# Designing a Minibinder for Sporulation Initiation Phosphotransferase F

The target is sporulation initiation phosphotransferase F from Flavobacteriaceae.

Target sequence: MTINTICIIDDDPIFVFGSKILLRNNSFASDYLICQNGKEALDVITPLIESEESLPEVIFLDLNMPIMDGWEFLDEFGKLSEENNIRIYILSSSVDSRDIERAKNYGMVNGFIAKPLTDAKIKELAQEIEG

Starting binder: QNYLDDPPLSEITKEELKKAFKQVKRIARESDSVSELVERVLKQAEKDGISLNTWMAALARLYIELYDSEDEDAKRIKRLASEALKEAARRAAQ

This is the structural model for those sequences.
């Protein structure tokens, strides 16, 4: 497996726990970083970018979160560094064509995925990342 | 602190999770309340020697499988699974 660390940014602790089970069962990553909103995620990730420490290679980003939502996170994340290779996948329970179009304005966003993560989707993503 | 943030997932075997998941699906369908579901899961965990963490993982898997279902019985089961998991996690954190 080529993915070492992933980050899940989502305020639903049950969804996060269930998603970790599925990801681990598919050997998707060795390590998991969990953040409950965009602000917490920025607080964790910004120092890693600035120190050039081990960054998460994949971020699963929920859009609807308290404090700082997924769009606000993307706006702030885009200011940090252009040289990171982090792949961001938006996970949303409500897939709207306007949100898909909006996501295209963010070059760091690699995909828009309807919740939930499934075994099939995880395997598909693993092939895309490795391929 | 939220036990669900960093549970010891490395201790959960795929084979035990598969067994627990099949039983959790049955128990959740049969249960009328969160309290009933939690009690039956805890009793079954004692009987089988399968860890509470594995049973919590099985509840979470059920939640995920039913996440976007529009069927009303599936929505009821999803809600029961999530609330039972929250209660089990609360107990594990104590």
């Amino acid at each position: 497996m080529t993915i070492n660390t992933i980050c899940i940014i989502d305020d639903d602790p049950i969804f996060v726990f269930g998603s970790k089970i599925l990801l681990r069962n598919n050997s998707f990553a060795s390590d998991y970083l969990i953040c409950q909103n965009g602000k917490e995620a920025l607080d964790v990730i910004t120092p890693l970018i600035e120190s050039e420490e081990s960054l998460p290679e994949v971020i699963f980003l929920d859009l609807n979160m308290p404090i700082m939502d997924g769009w606000e996170f993307l706006d702030e994340f885009g200011k940090l560094s252009e040289e990171n290779n982090i792949r961001i996948y938006i996970l949303s329970s409500s897939v709207d064509s306007r949100d898909i179009e909006r996501a295209k304005n963010y070059g760091m966003v690699n995909g828009f995925i309807a919740k939930p993560l499934t075994d099939a989707k995880i395997k598909e993503l693993a092939q895309e990342i490795e391929g | 602190q939220n036990y669900l943030d960093d549970p010891p997932l490395s201790e959960i075997t795929k084979e035990e999770l598969k067994k627990a998941f099949k039983q959790v699906k049955r128990i959740a369908r049969e249960s009328d309340s969160v309290s009933e579901l939690v009690e039956r899961v805890l009793k079954q965990a004692e009987k089988d020697g399968i860890s509470l963490n594995t049973w919590m993982a099985a509840l979470a898997r059920l939640y995920i499988e039913l996440y976007d279902s529009e069927d009303e019985d599936a929505k009821r089961i999803k809600r029961l699974a999530s609330e039972a998991l929250k209660e089990a996690a609360r107990r594990a954190a104590q």

All structures and outcomes here are computed predictions, not laboratory measurements.

## Helix 4 and the loops

Problem: Binder Tyr67, in helix 4, packs against target Phe15, Lys115 and Pro116. Does Tyr67Trp impair binding?

Solution: Yes, predicted binding is impaired, so the starting design remains the baseline. Tryptophan keeps those partners, but binder Asp68 loses its packing on target Pro116. The larger ring may crowd this corner.

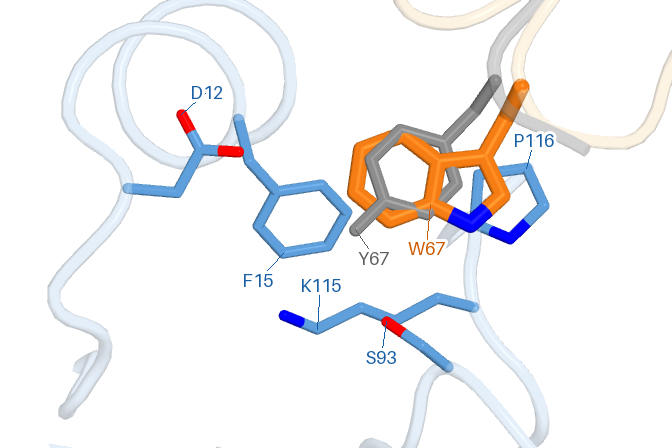
Tyr67Trp beside target Phe15, Lys115 and Pro116, with the old side chain gray, the new one orange and target residues blue. Only one of the repeated predictions is pictured each time, with dashes for its possible hydrogen bonds; some don't hold up in repeat predictions, and the text doesn't count them.

Problem: Binder loop residue Leu9 lies against target Phe17, Lys20, Ile21 and Arg24, while Ser10 grazes Arg24. Is Leu9Ile + Ser10His a good or bad idea?

Solution: A good idea: predicted affinity rises, and this variant becomes the baseline. Ile9 keeps leucine's partners and adds a backbone hydrogen bond to target Arg24, which His10 only brushes. Binder Tyr63 gains packing on target Asp12. The loop may sit better, though neither mutation can be credited alone.

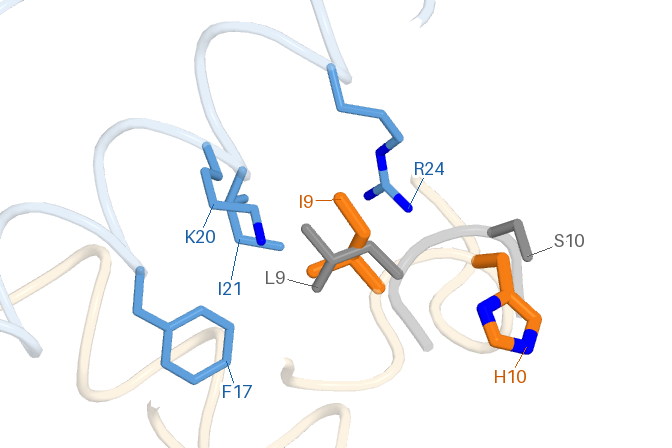
Leu9Ile + Ser10His with target Phe17, Lys20, Ile21 and Arg24.

Problem: Binder Ala60, in helix 4, rests on target Phe17, and loop residue Asp68 on target Pro116. How would Ala60Gly + Asp68Asn change the interaction?

Solution: It likely wouldn't, by the prediction, and the baseline stays. Both new residues make only glancing contact, and binder Ile9 and Ala57 stop packing on target Phe17. The contacts do not explain why these losses are tolerated.

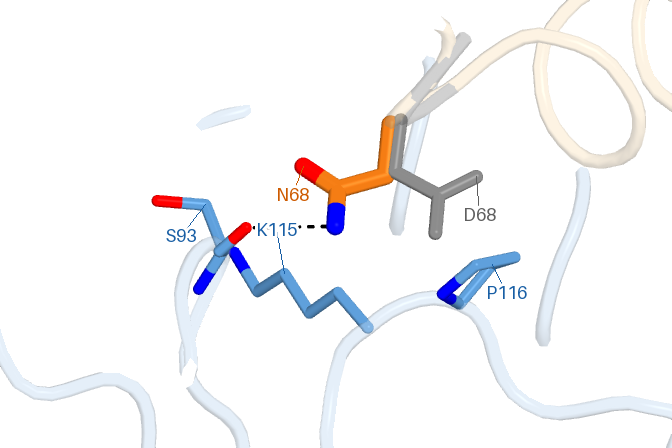
Asp68Asn near target Ser93, Lys115 and Pro116.

Problem: Binder His10 skims target Arg24, and Ala57, in helix 4, packs against target Phe17 and Ile21. Does His10Phe + Ala57Leu make a better or worse binder?

Solution: A far worse one, as modelled, so it is dropped. No reliable bound arrangement emerges. Leucine may overfill a space suited to alanine, but Phe10 could share the blame.

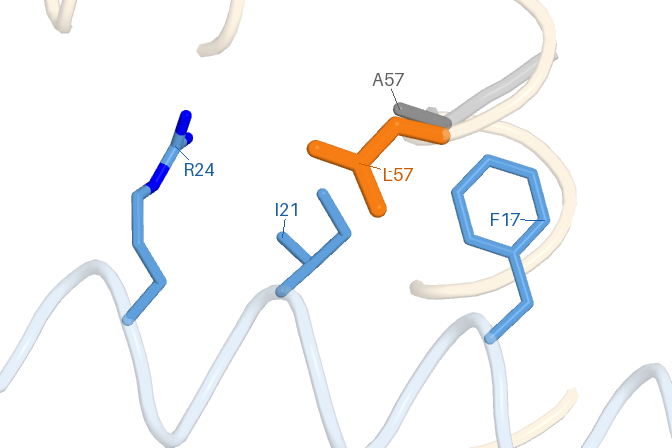
Ala57Leu laid onto the earlier design's pose, with target Phe17, Ile21 and Arg24.

## Away from the contact surface

Problem: Binder Ser31 sits in a loop with no lasting target contact. Does Ser31Ala make the binder less sticky?

Solution: Yes, it is predicted to be less sticky, and serine stays. Alanine makes no steady contact either, so the interface offers no explanation. The serine hydroxyl may help shape the binder's own loop.

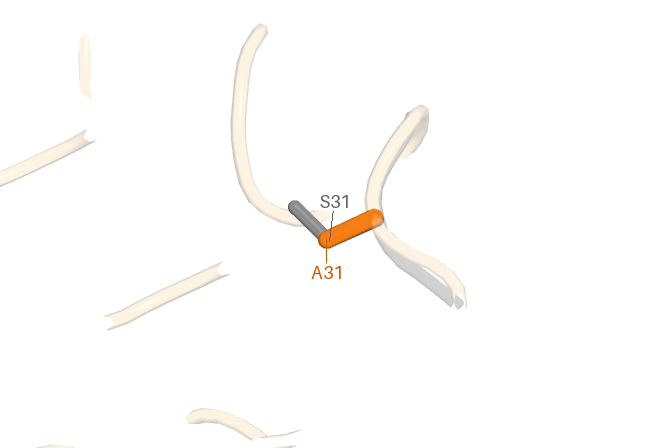
Ser31Ala, with no target residue close enough to be drawn.

## The N-terminal segment and the helices

Problem: Binder Asp5, in helix 1, lightly touches target Gln36. Is Asp5Pro a downgrade from the baseline?

Solution: Yes, a large predicted downgrade, and it is discarded. Pro5 grazes target Phe17 instead. Binder Asn2 gains a hydrogen bond to target Gln36, and Pro7 packs on target Ile21. However, binder Ile9 and Ala57 lose their packing on target Phe17, as does Tyr63 on target Phe15. Proline's constrained backbone may redirect the segment and unsettle the hydrophobic contacts.

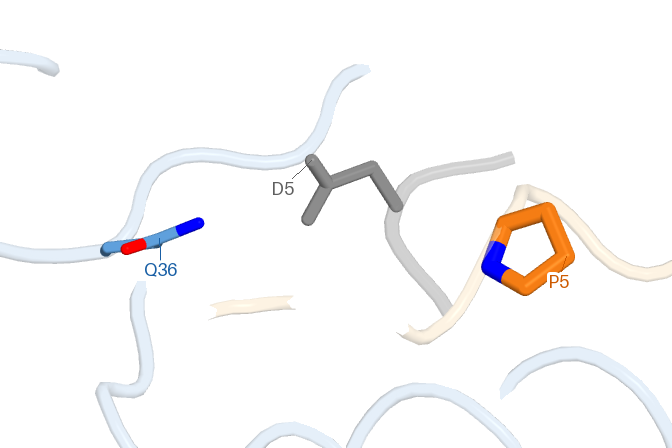
Asp5Pro with target Gln36.

Problem: Binder Ile9 covers target Phe17, Lys20, Ile21 and Arg24, with a backbone hydrogen bond to the last. Binder Leu17, in helix 2, just reaches target Ile21, Arg24 and Asn25. Does Ile9Met + Leu17Trp impair binding?

Solution: Yes, predicted binding is severely impaired, and the baseline stands. The complex cannot be modelled with confidence. Flexible methionine might loosen the loop, or tryptophan might crowd helix 2.

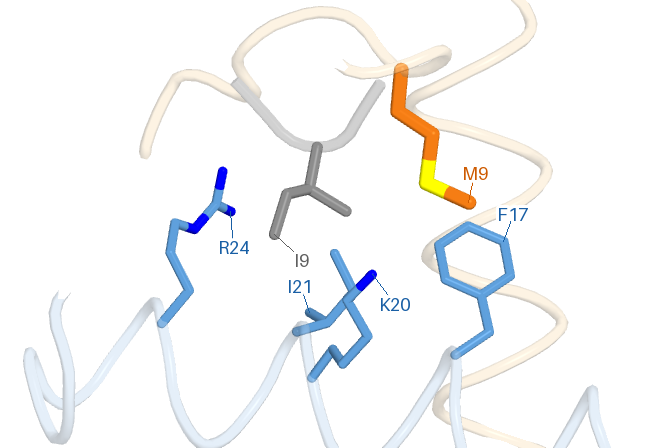
Ile9Met laid onto the earlier design's pose, with target Phe17, Lys20, Ile21 and Arg24.

Problem: Binder loop residue Pro7 contacts target Phe17. Binder Tyr63, in helix 4, hydrogen-bonds to target Asp12 and packs against it, Ile14 and Phe15. Is Pro7Tyr + Tyr63Leu a good or bad idea?

Solution: A bad idea: predicted binding drops sharply, with no dependable placement on the target, so neither is kept. Leucine lacks tyrosine's ring and hydroxyl, a plausible cost, though Tyr7 may also interfere.

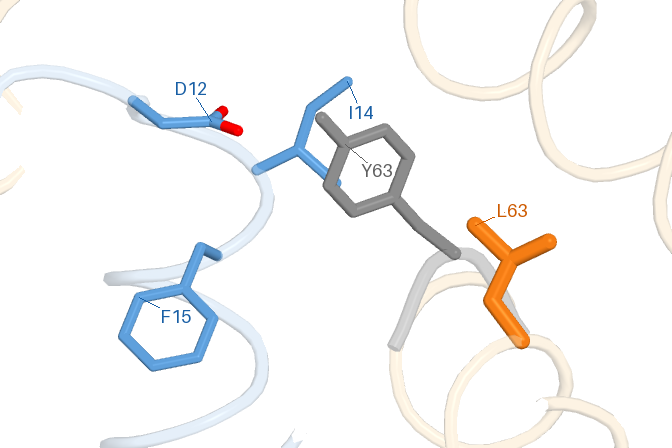
Tyr63Leu with target Asp12, Ile14 and Phe15.

Problem: Binder Ala57 nestles against target Phe17 and Ile21, while Tyr63 engages target Asp12, Ile14 and Phe15. How would Ala57Phe + Tyr63Phe change the interaction?

Solution: It is predicted to weaken greatly, so the baseline holds. Again, no trustworthy complex appears. Phe63 keeps the ring but cannot hydrogen-bond to target Asp12, and Phe57 adds considerable bulk. Either could be responsible.

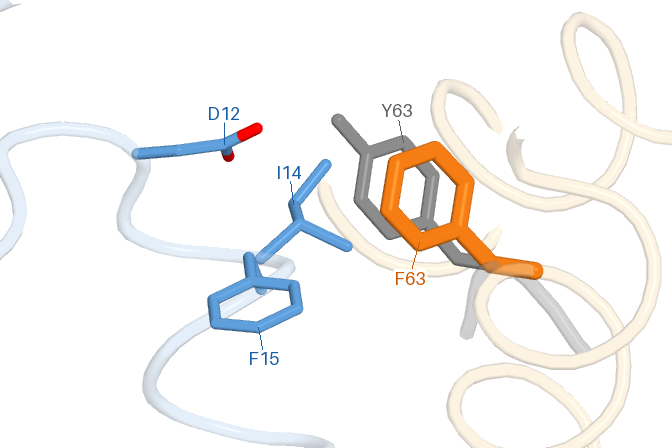
Tyr63Phe with target Asp12, Ile14 and Phe15.

Problem: Binder Ser82, in helix 5, makes faint contact with target Ile14. Does Ser82Ala give a better or worse binder?

Solution: Neither; it stays comparable in the prediction and is not adopted. Alanine's contact is equally faint, suggesting that the hydroxyl contributes little.

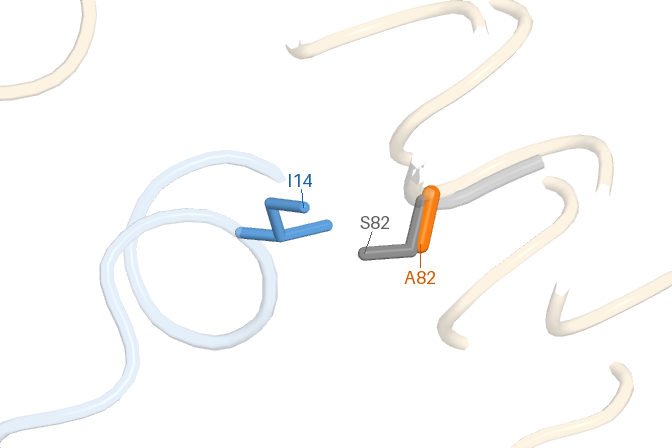
Ser82Ala beside target Ile14.

Problem: Binder Tyr67 lies across target Phe15, Lys115 and Pro116. Does Tyr67Gln make the binder less sticky?

Solution: Yes, much less sticky by prediction, and tyrosine stays. The bound position becomes uncertain. Polar, flexible glutamine probably cannot replace a flat ring against these surfaces. Since tryptophan also fares worse, ring size appears to matter too.

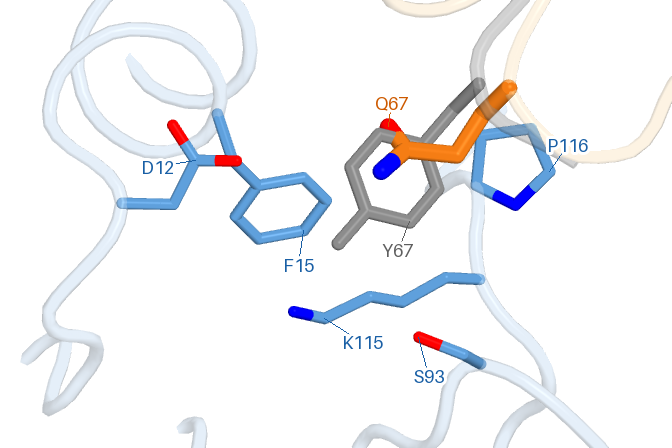
Tyr67Gln with target Phe15, Lys115 and Pro116.

Problem: Binder Pro7 packs on target Phe17 from the loop after helix 1. Is Pro7Met a downgrade?

Solution: No, it is a large predicted upgrade and becomes the baseline. Met7 still packs on target Phe17, while binder Asp5 and His10 gain backbone hydrogen bonds to target Lys20 and Arg24, respectively. Binder Ile9 gives up packing on target Phe17, and Tyr63 on target Asp12. Methionine may let the loop settle while supplying an adaptable hydrophobic side chain. Merely removing proline may not suffice, since the variant containing Tyr7 fares poorly, albeit with a second mutation.

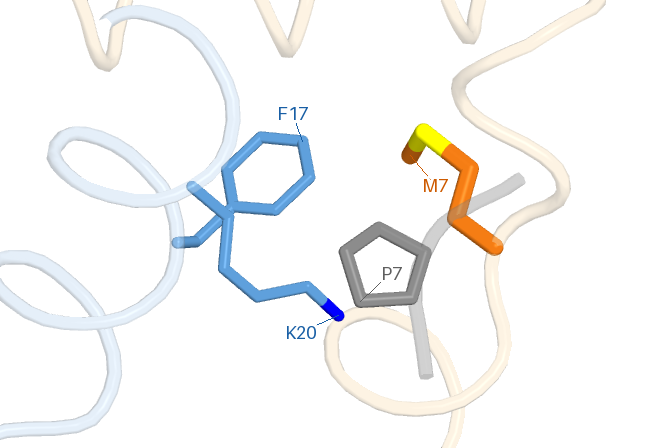
Pro7Met with target Phe17 and Lys20.

## Around target Ile14 and Pro116

Problem: In the Met7 baseline, binder Ser82 still only brushes target Ile14. Does Ser82Ala impair binding here?

Solution: No, predicted binding is left intact, and the baseline is unchanged. Alanine now packs on target Ile14, but this small contact apparently adds little.

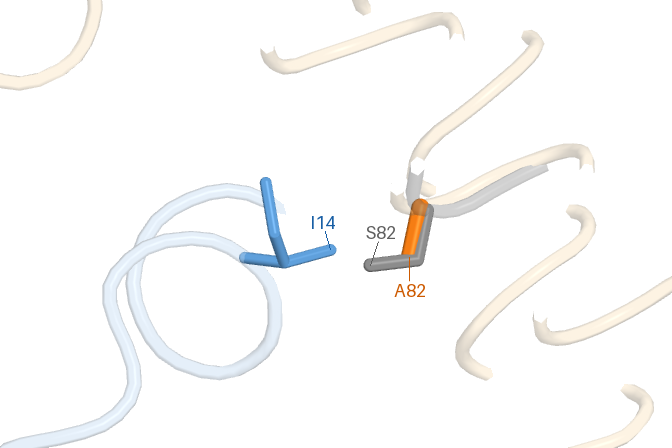
Ser82Ala next to target Ile14.

Problem: Binder Ile64, in helix 4, packs against target Phe15, Gly18 and Pro116, while Asp68 grazes target Lys115 and Pro116. Is Ile64Leu + Asp68Asn a good or bad idea?

Solution: Neither, really. Predicted binding holds steady, and the baseline stays. Leu64 keeps the same partners, and Asn68 hydrogen-bonds to the backbone of target Lys115. Binder Tyr67 trades a hydrogen bond to target Ser93 for one to Lys115, and Tyr63 regains packing on target Asp12. Leucine's similar size and hydrophobicity probably make it an adequate substitute.

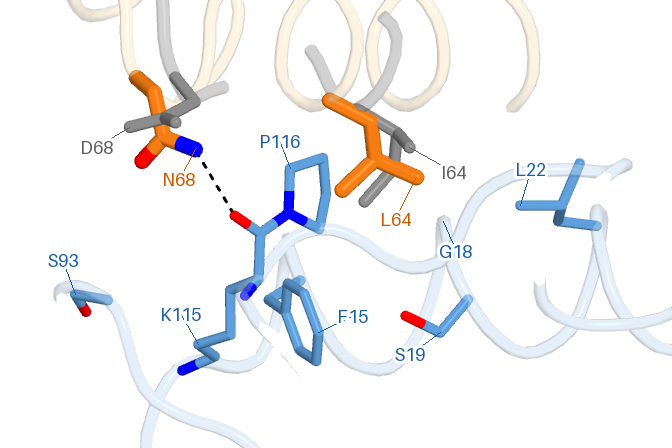
Ile64Leu + Asp68Asn with target Phe15, Gly18, Ser93, Lys115 and Pro116.

Problem: Binder Asp68 only skirts target Lys115 and Pro116. How would Asp68Asn alone change the interaction?

Solution: No real change is predicted, so aspartate stays. Asn68 again hydrogen-bonds to the backbone of target Lys115. At this edge, the bond may simply replace one with water.

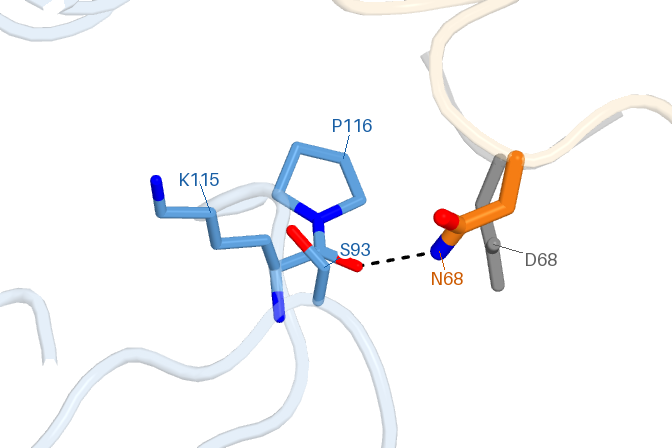
Asp68Asn with target Ser93, Lys115 and Pro116.

Problem: Binder Leu85, in helix 5, packs against target Ile14 and Phe17. Does Leu85Phe make a better or worse binder?

Solution: A far worse one, as computed, and it is set aside. Phe85 keeps both partners and reaches target Pro13, while binder Ile9 regains target Phe17. Yet hydrogen bonds vanish between binder Asp5 and target Lys20, binder His10 and target Arg24, and binder Lys14 and target Asn25. The bulkier ring may shift the binder enough to break these distant links.

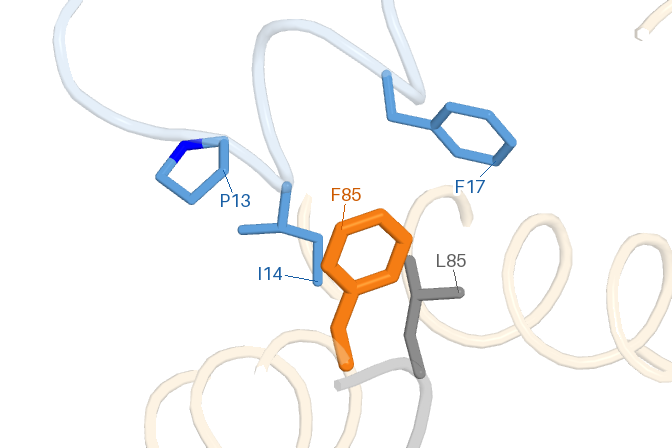
Leu85Phe with target Pro13, Ile14 and Phe17.

Problem: Binder Leu4, in helix 1, rests on target Phe17. Binder Tyr63 hydrogen-bonds to target Asp12 and packs on Ile14 and Phe15. Does Leu4Met + Tyr63Ile make the binder less sticky?

Solution: Yes, it is predicted to be far less sticky, and the baseline stays. Met4 preserves the contact with target Phe17, but Ile63 retains only target Ile14, and binder Tyr67 loses target Phe15. This points toward position 63, although that mutation is not isolated.

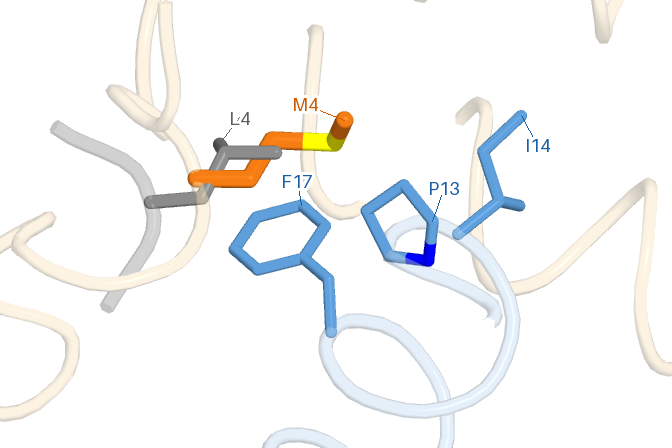
Leu4Met with target Pro13, Ile14 and Phe17.

## The whole interface

The best design carries Pro7Met + Leu9Ile + Ser10His. It is predicted to bind far better than the start, with a confidently modelled interface.

Final binder: QNYLDDMPIHEITKEELKKAFKQVKRIARESDSVSELVERVLKQAEKDGISLNTWMAALARLYIELYDSEDEDAKRIKRLASEALKEAARRAAQ

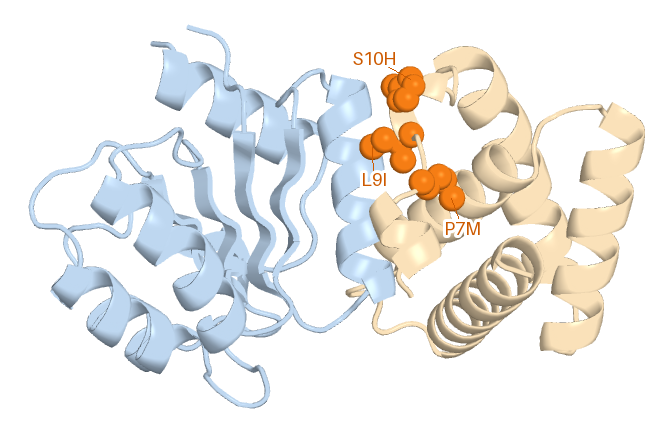
The final complex, with the target pale blue, the binder pale orange and side chains that differ from the start as orange spheres.

The predictions favor hydrophobic coverage of the target helix bearing Ile14, Phe15, Phe17 and Ile21. Binder Leu4, Met7, Ala57, Ala60 and Leu85 surround target Phe17, and Ile9 lies against target Lys20, Ile21 and Arg24. Isoleucine or leucine suits binder position 64, against target Phe15 and Pro116.

They also favor tyrosine at binder position 67, packing on target Phe15, Lys115 and Pro116, and probably at 63, hydrogen-bonding to target Asp12, though every replacement there comes with another mutation. The binder's N-terminal portion does best with its backbone hydrogen bonds to target Lys20 and Arg24, and with Lys14 bonded to the backbone of target Asn25.

Binder positions 68 and 82 tolerate the modest changes tried. The predictions argue against proline at 5, alanine at 31, tryptophan or glutamine at 67, phenylalanine at 85 and, less certainly, bulk at 57.